The target is a dinitrogenase iron-molybdenum cofactor biosynthesis domain-containing protein from Bacteroidia.

Target sequence: MNKIFAISSNGKTEKSFLDLRFGKCENVVIYNGDSGQYNILENPYKNSDHSGVQLIKFLKKEGVSVIITGEVGPAVSDMIHKEKLQLVLLQEEKIKIDEIIARLSKKPG

Starting binder sequence: QEEAERLYEKFNERDGFYNYSQEEQKRIQSNPRYKKARKLLKEAGLSRAWLLFAFLMPEEEMWKFIDELIEILESQ

Folding the sequences together gives this model.
Amino acid sequence: MNKIFAISSNGKTEKSFLDLRFGKCENVVIYNGDSGQYNILENPYKNSDHSGVQLIKFLKKEGVSVIITGEVGPAVSDMIHKEKLQLVLLQEEKIKIDEIIARLSKKPG
Amino acid sequence: QEEAERLYEKFNERDGFYNYSQEEQKRIQSNPRYKKARKLLKEAGLSRAWLLFAFLMPEEEMWKFIDELIEILESQ
């Protein structure tokens, strides 16, 4: 899969859990589907008004095409559709970032 | 478990753009077939992240993936 993914995280490492909040998430993981490399960045907008919309704009600038999170608000949902981004909702507490990365990876086993 | 991994790899090789709205995803996640797959994954000790690609494929293919996953997990 040749896409760049953003994953909302509640912490700074791959042992952190999916943050079910998108715009207010603590950190965002940017995973490159081609290289298998990723960075975990603090969400610069977590304390801002309209945080989800600002985060989408930032992530588009970073080349992200797929958003993996737990829930988005109406404005973000509309923007995702208009910008032709893909959305994947995982509404599960206690899913670790490394579990998600493992499913995105093309390595066997 | 190995059968589930092979199923996952089969669907993970698909290319294309598929976009479900949040409303469509919530509807699908409330469906008894989706919920059954999720429950069976938990019972098998597998991550629910196995369902990650459900929303990256067309709905008909997505339900085929879900049904095949259930069959594999029930055969454990």

Every gain or loss in binding described here, like every structure, is a computational estimate rather than a measurement.

The first design changes binder Ser47 to Ala, Ala49 to Ile and Leu56 to Phe. Ser47, just before helix 4, rests on target Glu99; Ala49, within that helix, meets target Ile100; and Leu56, in the following loop, lies against target Gln86 and Val88. The combination is predicted to bind worse, so the starting sequence remains the working design. The variant cannot be placed reliably on the target, which leaves crowding by the two larger side chains as only a guess.

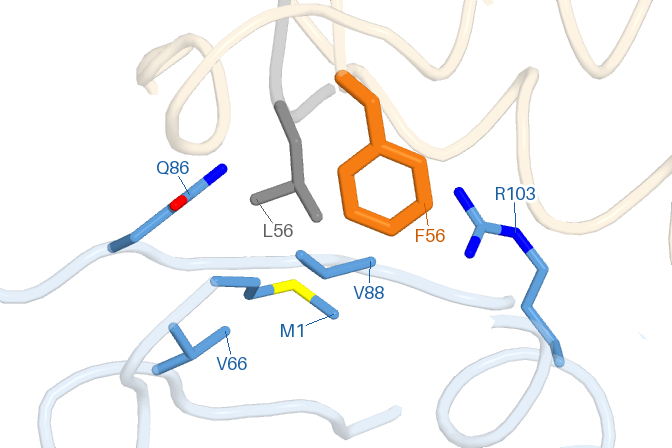
Leu56 to Phe, with the old side chain in gray, the new one in orange, and target residues including Val66, Gln86 and Val88 in blue. Throughout, dashed lines are the polar contacts of just the one model drawn; the text follows the consensus of the predictions, so the two can differ.

The second design changes Asp15 to Ile and Arg48 to Ala. Asp15, in the loop after helix 1, has no lasting partner, while Arg48 on helix 4 forms a salt bridge with target Glu92. The pair is predicted to improve binding, and both mutations enter the working design. Ile15 now leans on target Lys3, and Ala48 still touches target Glu92. Hydrogen bonds appear from the binder's Gly16 backbone to target Gln86 and from binder Ser47 to target Glu99. The salt bridge seems dispensable, perhaps because the neighboring loops now seat better, though neither mutation can be credited alone.

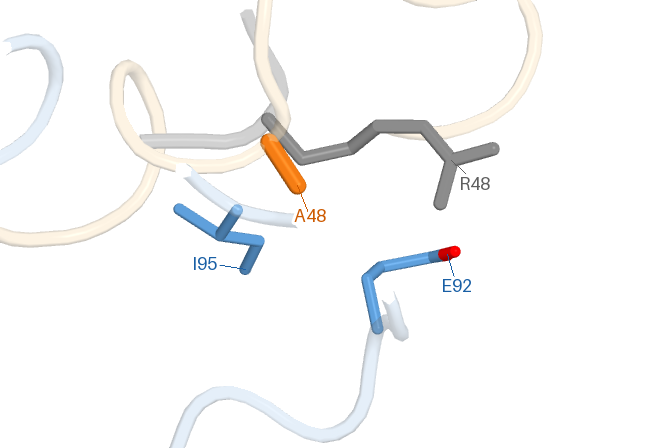
Arg48 to Ala beside target Glu92 and Ile95.

Next come Glu9 to Lys, Gln25 to Ile, Ala49 to Ile and Leu52 to Phe. Glu9 only grazes target Pro108, whereas Gln25 on helix 2 hydrogen-bonds to the backbone of target Leu87 and Leu89. On helix 4, Ala49 contacts target Glu99 and Ile100, and Leu52 sits among target Ile68, Arg103 and Leu104. This design is predicted to bind far worse and is dropped. It yields no dependable model of the complex, but isoleucine cannot supply glutamine's side-chain hydrogen bonds, and helix 4 may lack room for the added bulk.

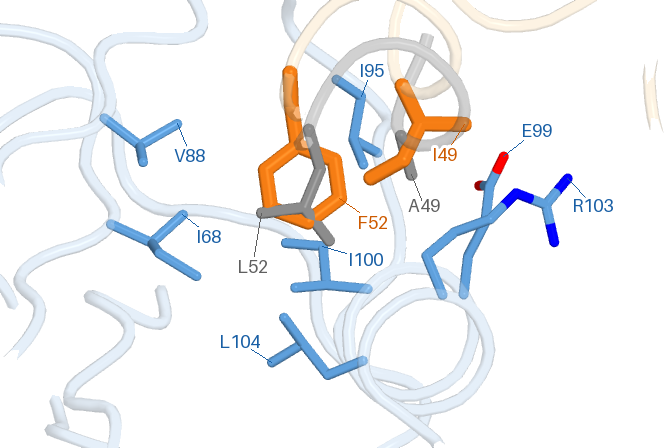
Leu52 to Phe and Ala49 to Ile, with target Ile68, Glu99, Ile100, Arg103 and Leu104.

The fourth design changes Gln29 to Val and Leu56 to Arg. Gln29 on helix 2 hydrogen-bonds to the backbone of target Leu89, and Leu56 covers target Val88. These mutations are predicted to impair binding and are not kept. Arg56 reaches target Phe5 and Val88 and bonds to target Gln86, but Val29 loses hold of the target. The missing backbone bond and a charge placed among nonpolar side chains are both plausible costs.

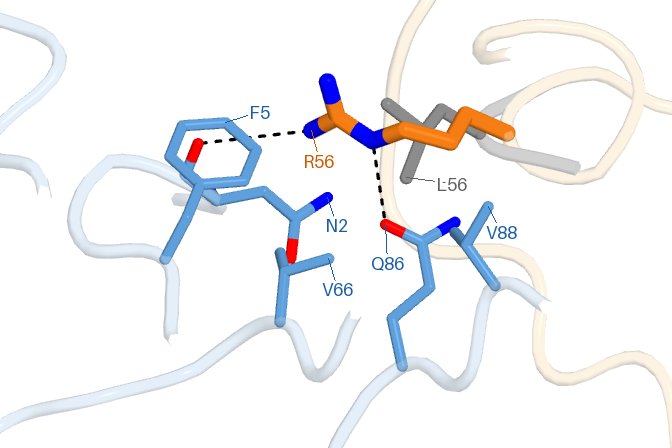
Leu56 to Arg near target Phe5, Gln86 and Val88.

In the fifth design, Tyr8 goes to Phe and Gln25 to Asn. Tyr8 on helix 1 lies against target Arg103, and Gln25 spans the backbone of target Leu87 and Leu89. The result is predicted to bind far worse, and the working design stands. Phe8 keeps the arginine contact, while Asn25 retains the bond to target Leu89 and loses the one to Leu87. An amide shorter by one methylene probably cannot reach both, although removing the tyrosine hydroxyl may also matter.

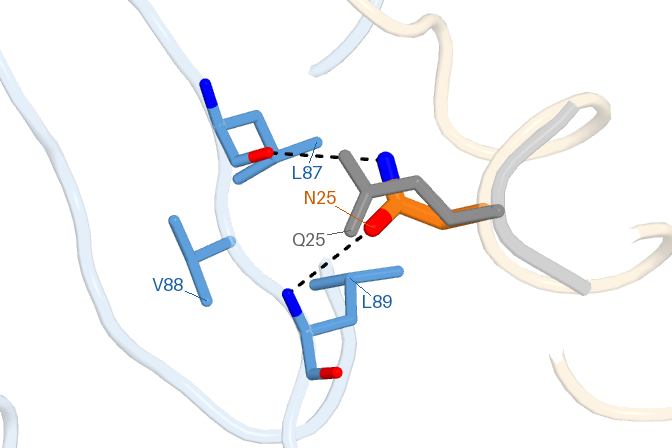
Gln25 to Asn alongside target Leu87, Val88 and Leu89.

The sixth design combines Asn19 to Phe, Leu52 to Gln, Phe53 to Val and Phe55 to Arg. Asn19, in the loop before helix 2, hydrogen-bonds to target His81. Leu52 contacts target Ile68, Arg103 and Leu104, Phe53 touches target Met1, and Phe55 rests on target Val88. Together they are predicted to impair binding severely, and none is retained. The binder's placement becomes uncertain, so I can only infer that polar groups at 52 and 55 are a poor match for the target's largely hydrophobic patch.

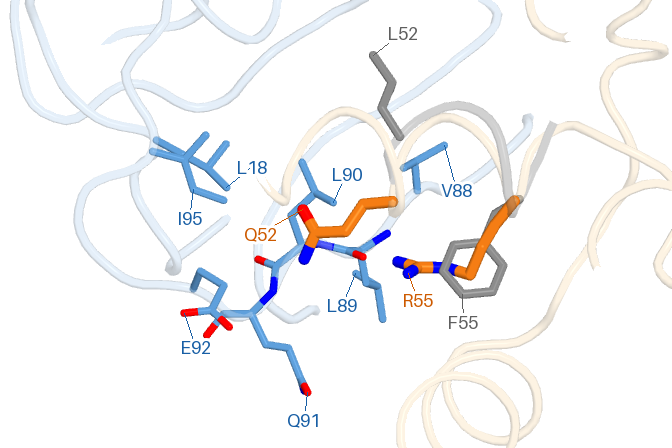
Leu52 to Gln and Phe55 to Arg, with the variant laid onto the earlier design's pose, near target Val88, Leu90 and Ile95.

The seventh design changes Asn12 to Gln and Trp50 to Pro. Asn12 on helix 1 just brushes target Met1 and Lys106, and Trp50 on helix 4 lies against target Arg103. This variant is predicted to bind better and becomes the working design. Gln12 hydrogen-bonds to the backbone of target Arg103, Leu104 and Ser105 and contacts target Lys106, while the binder's Phe55 backbone gains a bond to target Gln86. The longer amide may help by capping the end of the target helix. Pro50 still touches target Arg103 and is probably tolerated because it falls in its own helix's first turn.

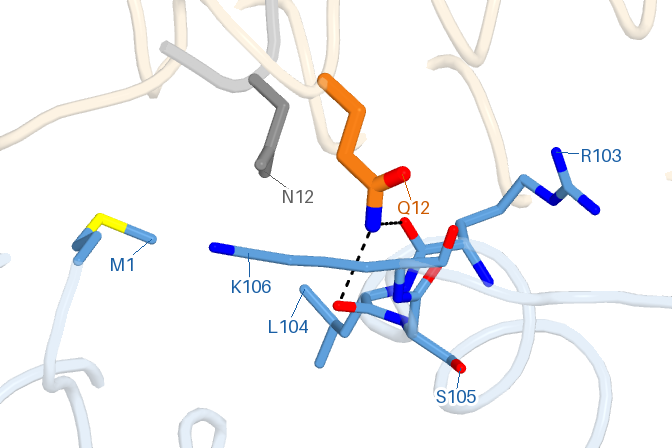
Asn12 to Gln with target Arg103, Leu104, Ser105 and Lys106.

Tyr18 to Asn and Lys26 to Asn follow. The loop residue Tyr18 bonds through its backbone to target Gln86, and Lys26 on helix 2 forms a salt bridge with target Glu71. The design is predicted to bind worse and is set aside. Asn18 preserves the backbone bond, but Asn26 only skims target Leu89 and Gln91, and binder Gln29 loses its bond to target Leu89. This suggests a loosening of helix 2, though the aromatic ring at 18 could also support the loop.

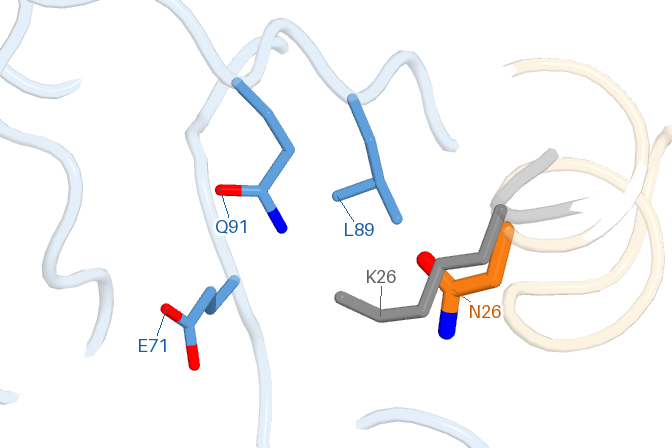
Lys26 to Asn near target Glu71, Leu89 and Gln91.

The ninth design changes Gln12 to Tyr and Phe53 to Glu. Gln12 holds the target backbone from Arg103 to Ser105, and Phe53 on helix 4 now leans on target Arg103. The pair is predicted to impair binding and is discarded. Tyr12 finds no stable contact. Glu53 forms a salt bridge with target Arg103, but binder Glu5 and Tyr8 both lose that arginine, so the new bridge may come at the expense of helix 1's grip.

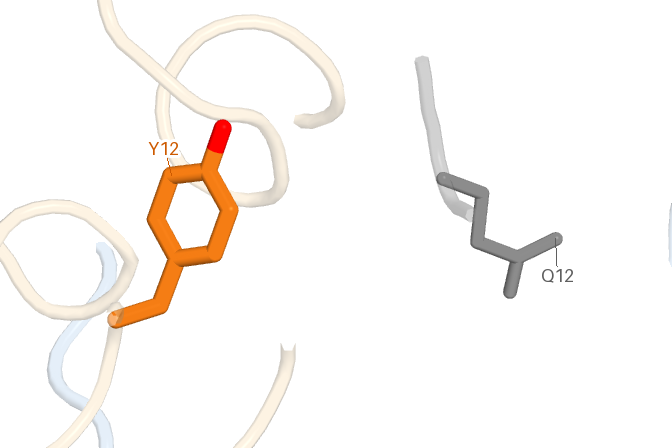
Gln12 to Tyr, with the old binder laid onto the new pose and no target residue near enough to draw.

The tenth design changes Ala49 to Ser, Pro50 to Trp and Lys64 to Glu. Ala49 contacts target Glu99 and Ile100, Pro50 contacts target Arg103, and Lys64 on helix 5 has no regular target partner. It is predicted to bind worse, leaving the working design unchanged. Ser49 and Trp50 keep the same neighbors, and Glu64 stays off the interface. Binder Gln12 loses its bonds to target Arg103 and Ser105, but the contacts do not establish which mutation is responsible.

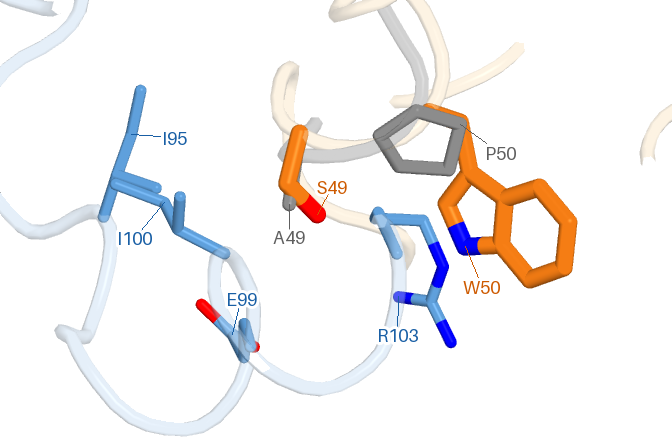
Ala49 to Ser and Pro50 to Trp against target Glu99, Ile100 and Arg103.

The eleventh design takes Ala49 to Ser and Pro50 to Trp together with Ala4 to Leu. Ala4 on helix 1 makes no persistent target contact, while the other two face target Glu99, Ile100 and Arg103 as before. This set is predicted to improve binding, and all three are carried forward. Ser49 now hydrogen-bonds to target Arg103, and Leu4 remains outside the interface. Gln12 loses the same bonds as in the tenth design, so that loss alone cannot explain the earlier result. The difference lies in adding Leu4, keeping Lys64, or both, possibly through effects on the binder's own fold.

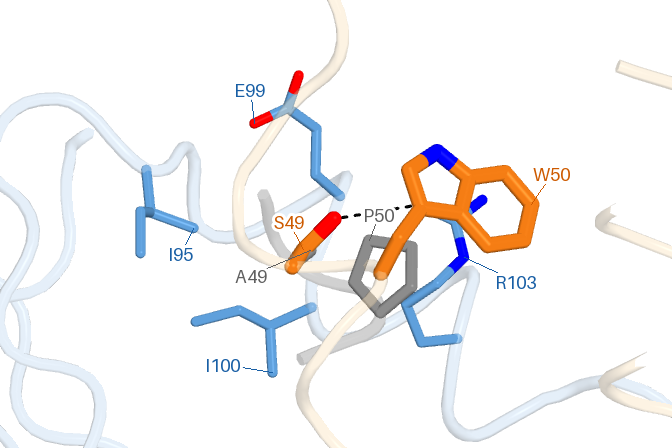
Ala49 to Ser and Pro50 to Trp, with target Ile95, Glu99, Ile100 and Arg103.

Next are Tyr8 to Lys and Ala48 to Ile. Tyr8 rests on target Arg103, and Ala48 fits against target Glu92 and Ile95. The variant is predicted to bind worse and is not adopted. Lys8 bonds to the backbone of target Ala102, Arg103 and Ser105, and Ile48 keeps alanine's partners, while binder Tyr18 loses its backbone bond to target Gln86. With so much apparently gained, the contacts do not readily explain the outcome.

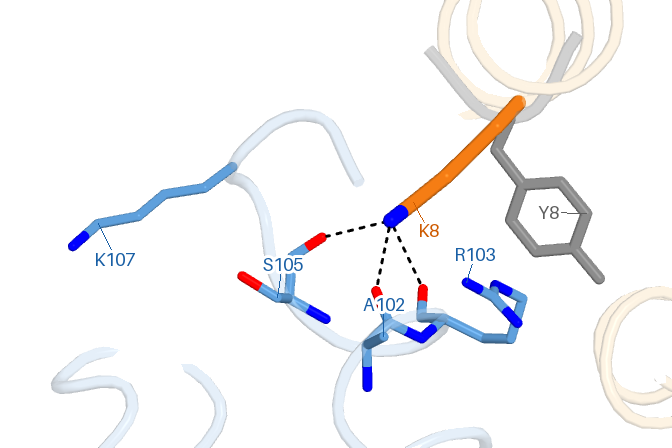
Tyr8 to Lys beside target Ala102, Arg103 and Ser105.

The thirteenth design carries Glu5 to Arg, Tyr8 to Phe, Gln29 to Tyr and Leu56 to Phe. Glu5 forms a salt bridge with target Arg103, which Tyr8 also touches; Gln29 bonds to the backbone of target Leu89; and Leu56 meets target Val88. These changes are predicted to impair binding greatly and are dropped. Tyr29 and Phe56 both broaden their contacts, but Arg5 disengages and Phe8 scarcely reaches target Arg103. Repulsion between the two arginines may push helix 1 away, and the extra aromatic packing does not rescue the design.

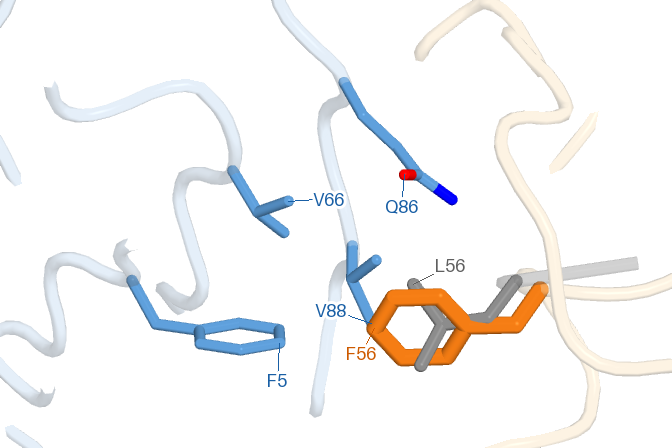
Leu56 to Phe among target Phe5, Val66, Gln86 and Val88.

The fourteenth design changes Ile15 to Gly, Tyr18 to Phe, Gln22 to Tyr and Leu56 to Phe. Ile15 now touches target Met1, Tyr18's backbone bonds to target Gln86, Gln22 on helix 2 bonds to the backbone of target Val72, and Leu56 covers target Val88. It is predicted to bind much worse, so nothing is kept. Phe18 preserves its bond and Phe56 again spreads further, while Tyr22 trades the backbone bond for one to target Glu71. Gly15 loses contact and neighboring Gly16 releases target Gln86, perhaps because consecutive glycines make the loop too mobile.

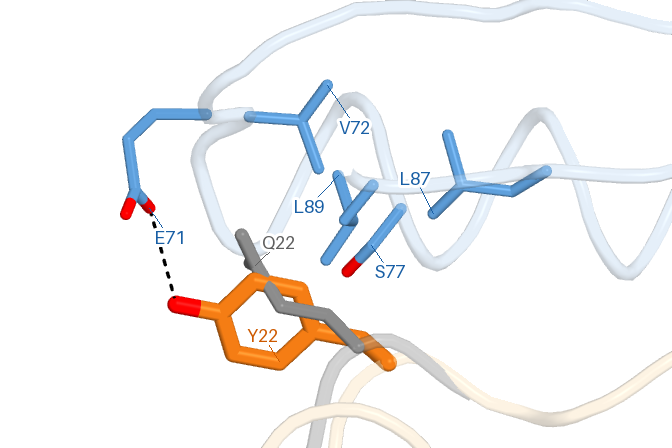
Gln22 to Tyr with target Glu71, Val72, Ser77 and Leu89.

Another design changes Arg38 to Glu, Ser49 to Asp, Met62 to Lys and Lys64 to Glu. Arg38 on helix 3 pairs with target Glu92, and Ser49 sits on target Glu99 and Ile100 while bonding to target Arg103. Neither helix 5 residue, Met62 or Lys64, has a steady target partner. The set is predicted to impair binding sharply and is rejected. Glu38 leaves the interface, and Asp49 gains a salt bridge to target Arg103 but lies close to the like-charged target Glu99. Added acids probably suit this acidic stretch of the target poorly.

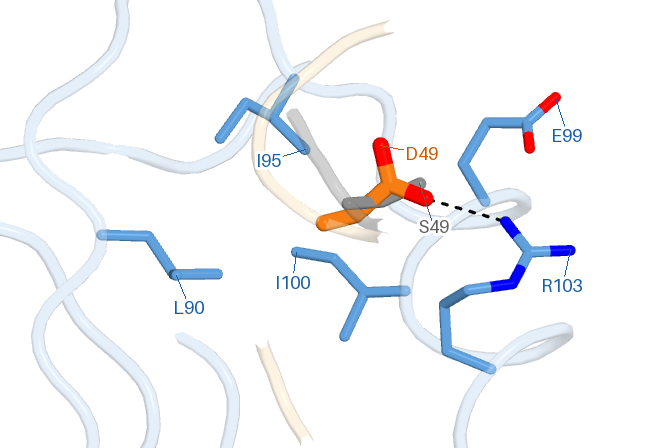
Ser49 to Asp among target Ile95, Glu99, Ile100 and Arg103.

The sixteenth design makes Glu5 to Ala, Phe17 to Lys, Gln25 to Gly and Leu56 to Met. Glu5 pairs with target Arg103, the loop residue Phe17 lies across target Lys84, Leu85 and Gln86, Gln25 grips the target strand at Leu87 and Leu89, and Leu56 touches target Val88. This one is predicted to bind worse, and the working design stays. Met56 additionally reaches target Leu104, but the other three positions lose most or all of their contact, which likely outweighs that gain.

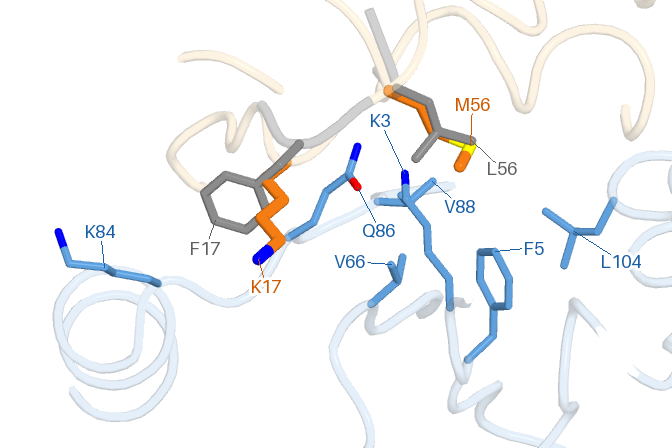
Leu56 to Met and Phe17 to Lys near target Lys3, Lys84, Gln86, Val88 and Leu104.

The seventeenth design changes Gln12 to Trp, Lys36 to Arg, Arg38 to Pro and Met57 to Leu. Gln12 by now contacts only target Lys106, and Arg38 forms its salt bridge with target Glu92. Lys36 on helix 3 and the loop residue Met57 have no lasting target contact. The design is predicted to bind better, and all four mutations are kept. Trp12 spreads over target Met1, Leu104, Ser105 and Lys106, Pro38 rests against target Glu92, and Arg36 and Leu57 stay off the interface. The broad indole is a plausible contributor, though it is never tested alone, and the disengaged Tyr12 seen earlier suggests that an aromatic ring is not sufficient in itself.

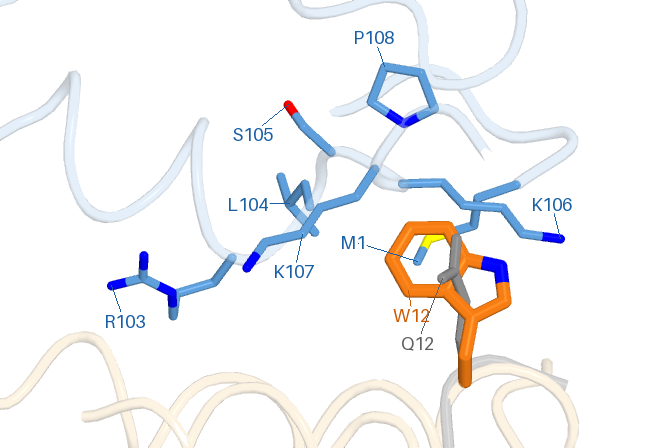
Gln12 to Trp with target Met1, Leu104, Ser105 and Lys106.

This is the best design overall, predicted to bind far better than the start and with a confidently modelled interface. Its net mutations are Ala4 to Leu, Asn12 to Trp, Asp15 to Ile, Lys36 to Arg, Arg38 to Pro, Arg48 to Ala, Ala49 to Ser and Met57 to Leu.

Final binder sequence: QEELERLYEKFWERIGFYNYSQEEQKRIQSNPRYKRAPKLLKEAGLSASWLLFAFLLPEEEMWKFIDELIEILESQ

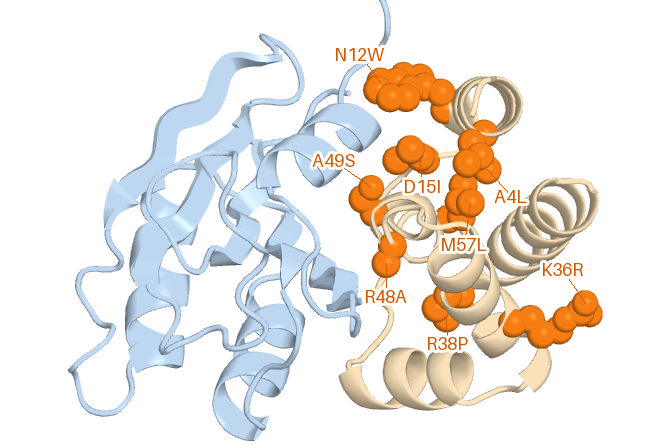
The whole final complex, with the target in pale blue, the binder in pale orange and the side chains that differ from the start as orange spheres.

Since the mutations always come in groups, each positional preference is an inference. The predictions favor a binder that satisfies the target's exposed backbone at Val72, Leu87 and Leu89 with glutamines at binder positions 22, 25 and 29, with binder Lys26 opposite target Glu71. They favor hydrophobic binder residues alongside: Ile15 and Phe17 in the loop, and Leu52, Phe55 and Leu56 over the patch around target Ile68, Val88 and Leu104. Around target Arg103 to Lys106, they favor binder Tyr8, Trp12 and Trp50, with small, uncharged side chains at binder 47 to 49 nearby. Salt bridges to target Glu92 appear optional. The predictions disfavor designs that replace Gln25, put polar groups on the hydrophobic patch, bring acids toward target Glu92 and Glu99, or add bulky side chains at binder 48, 49 or 56, even when new contacts appear.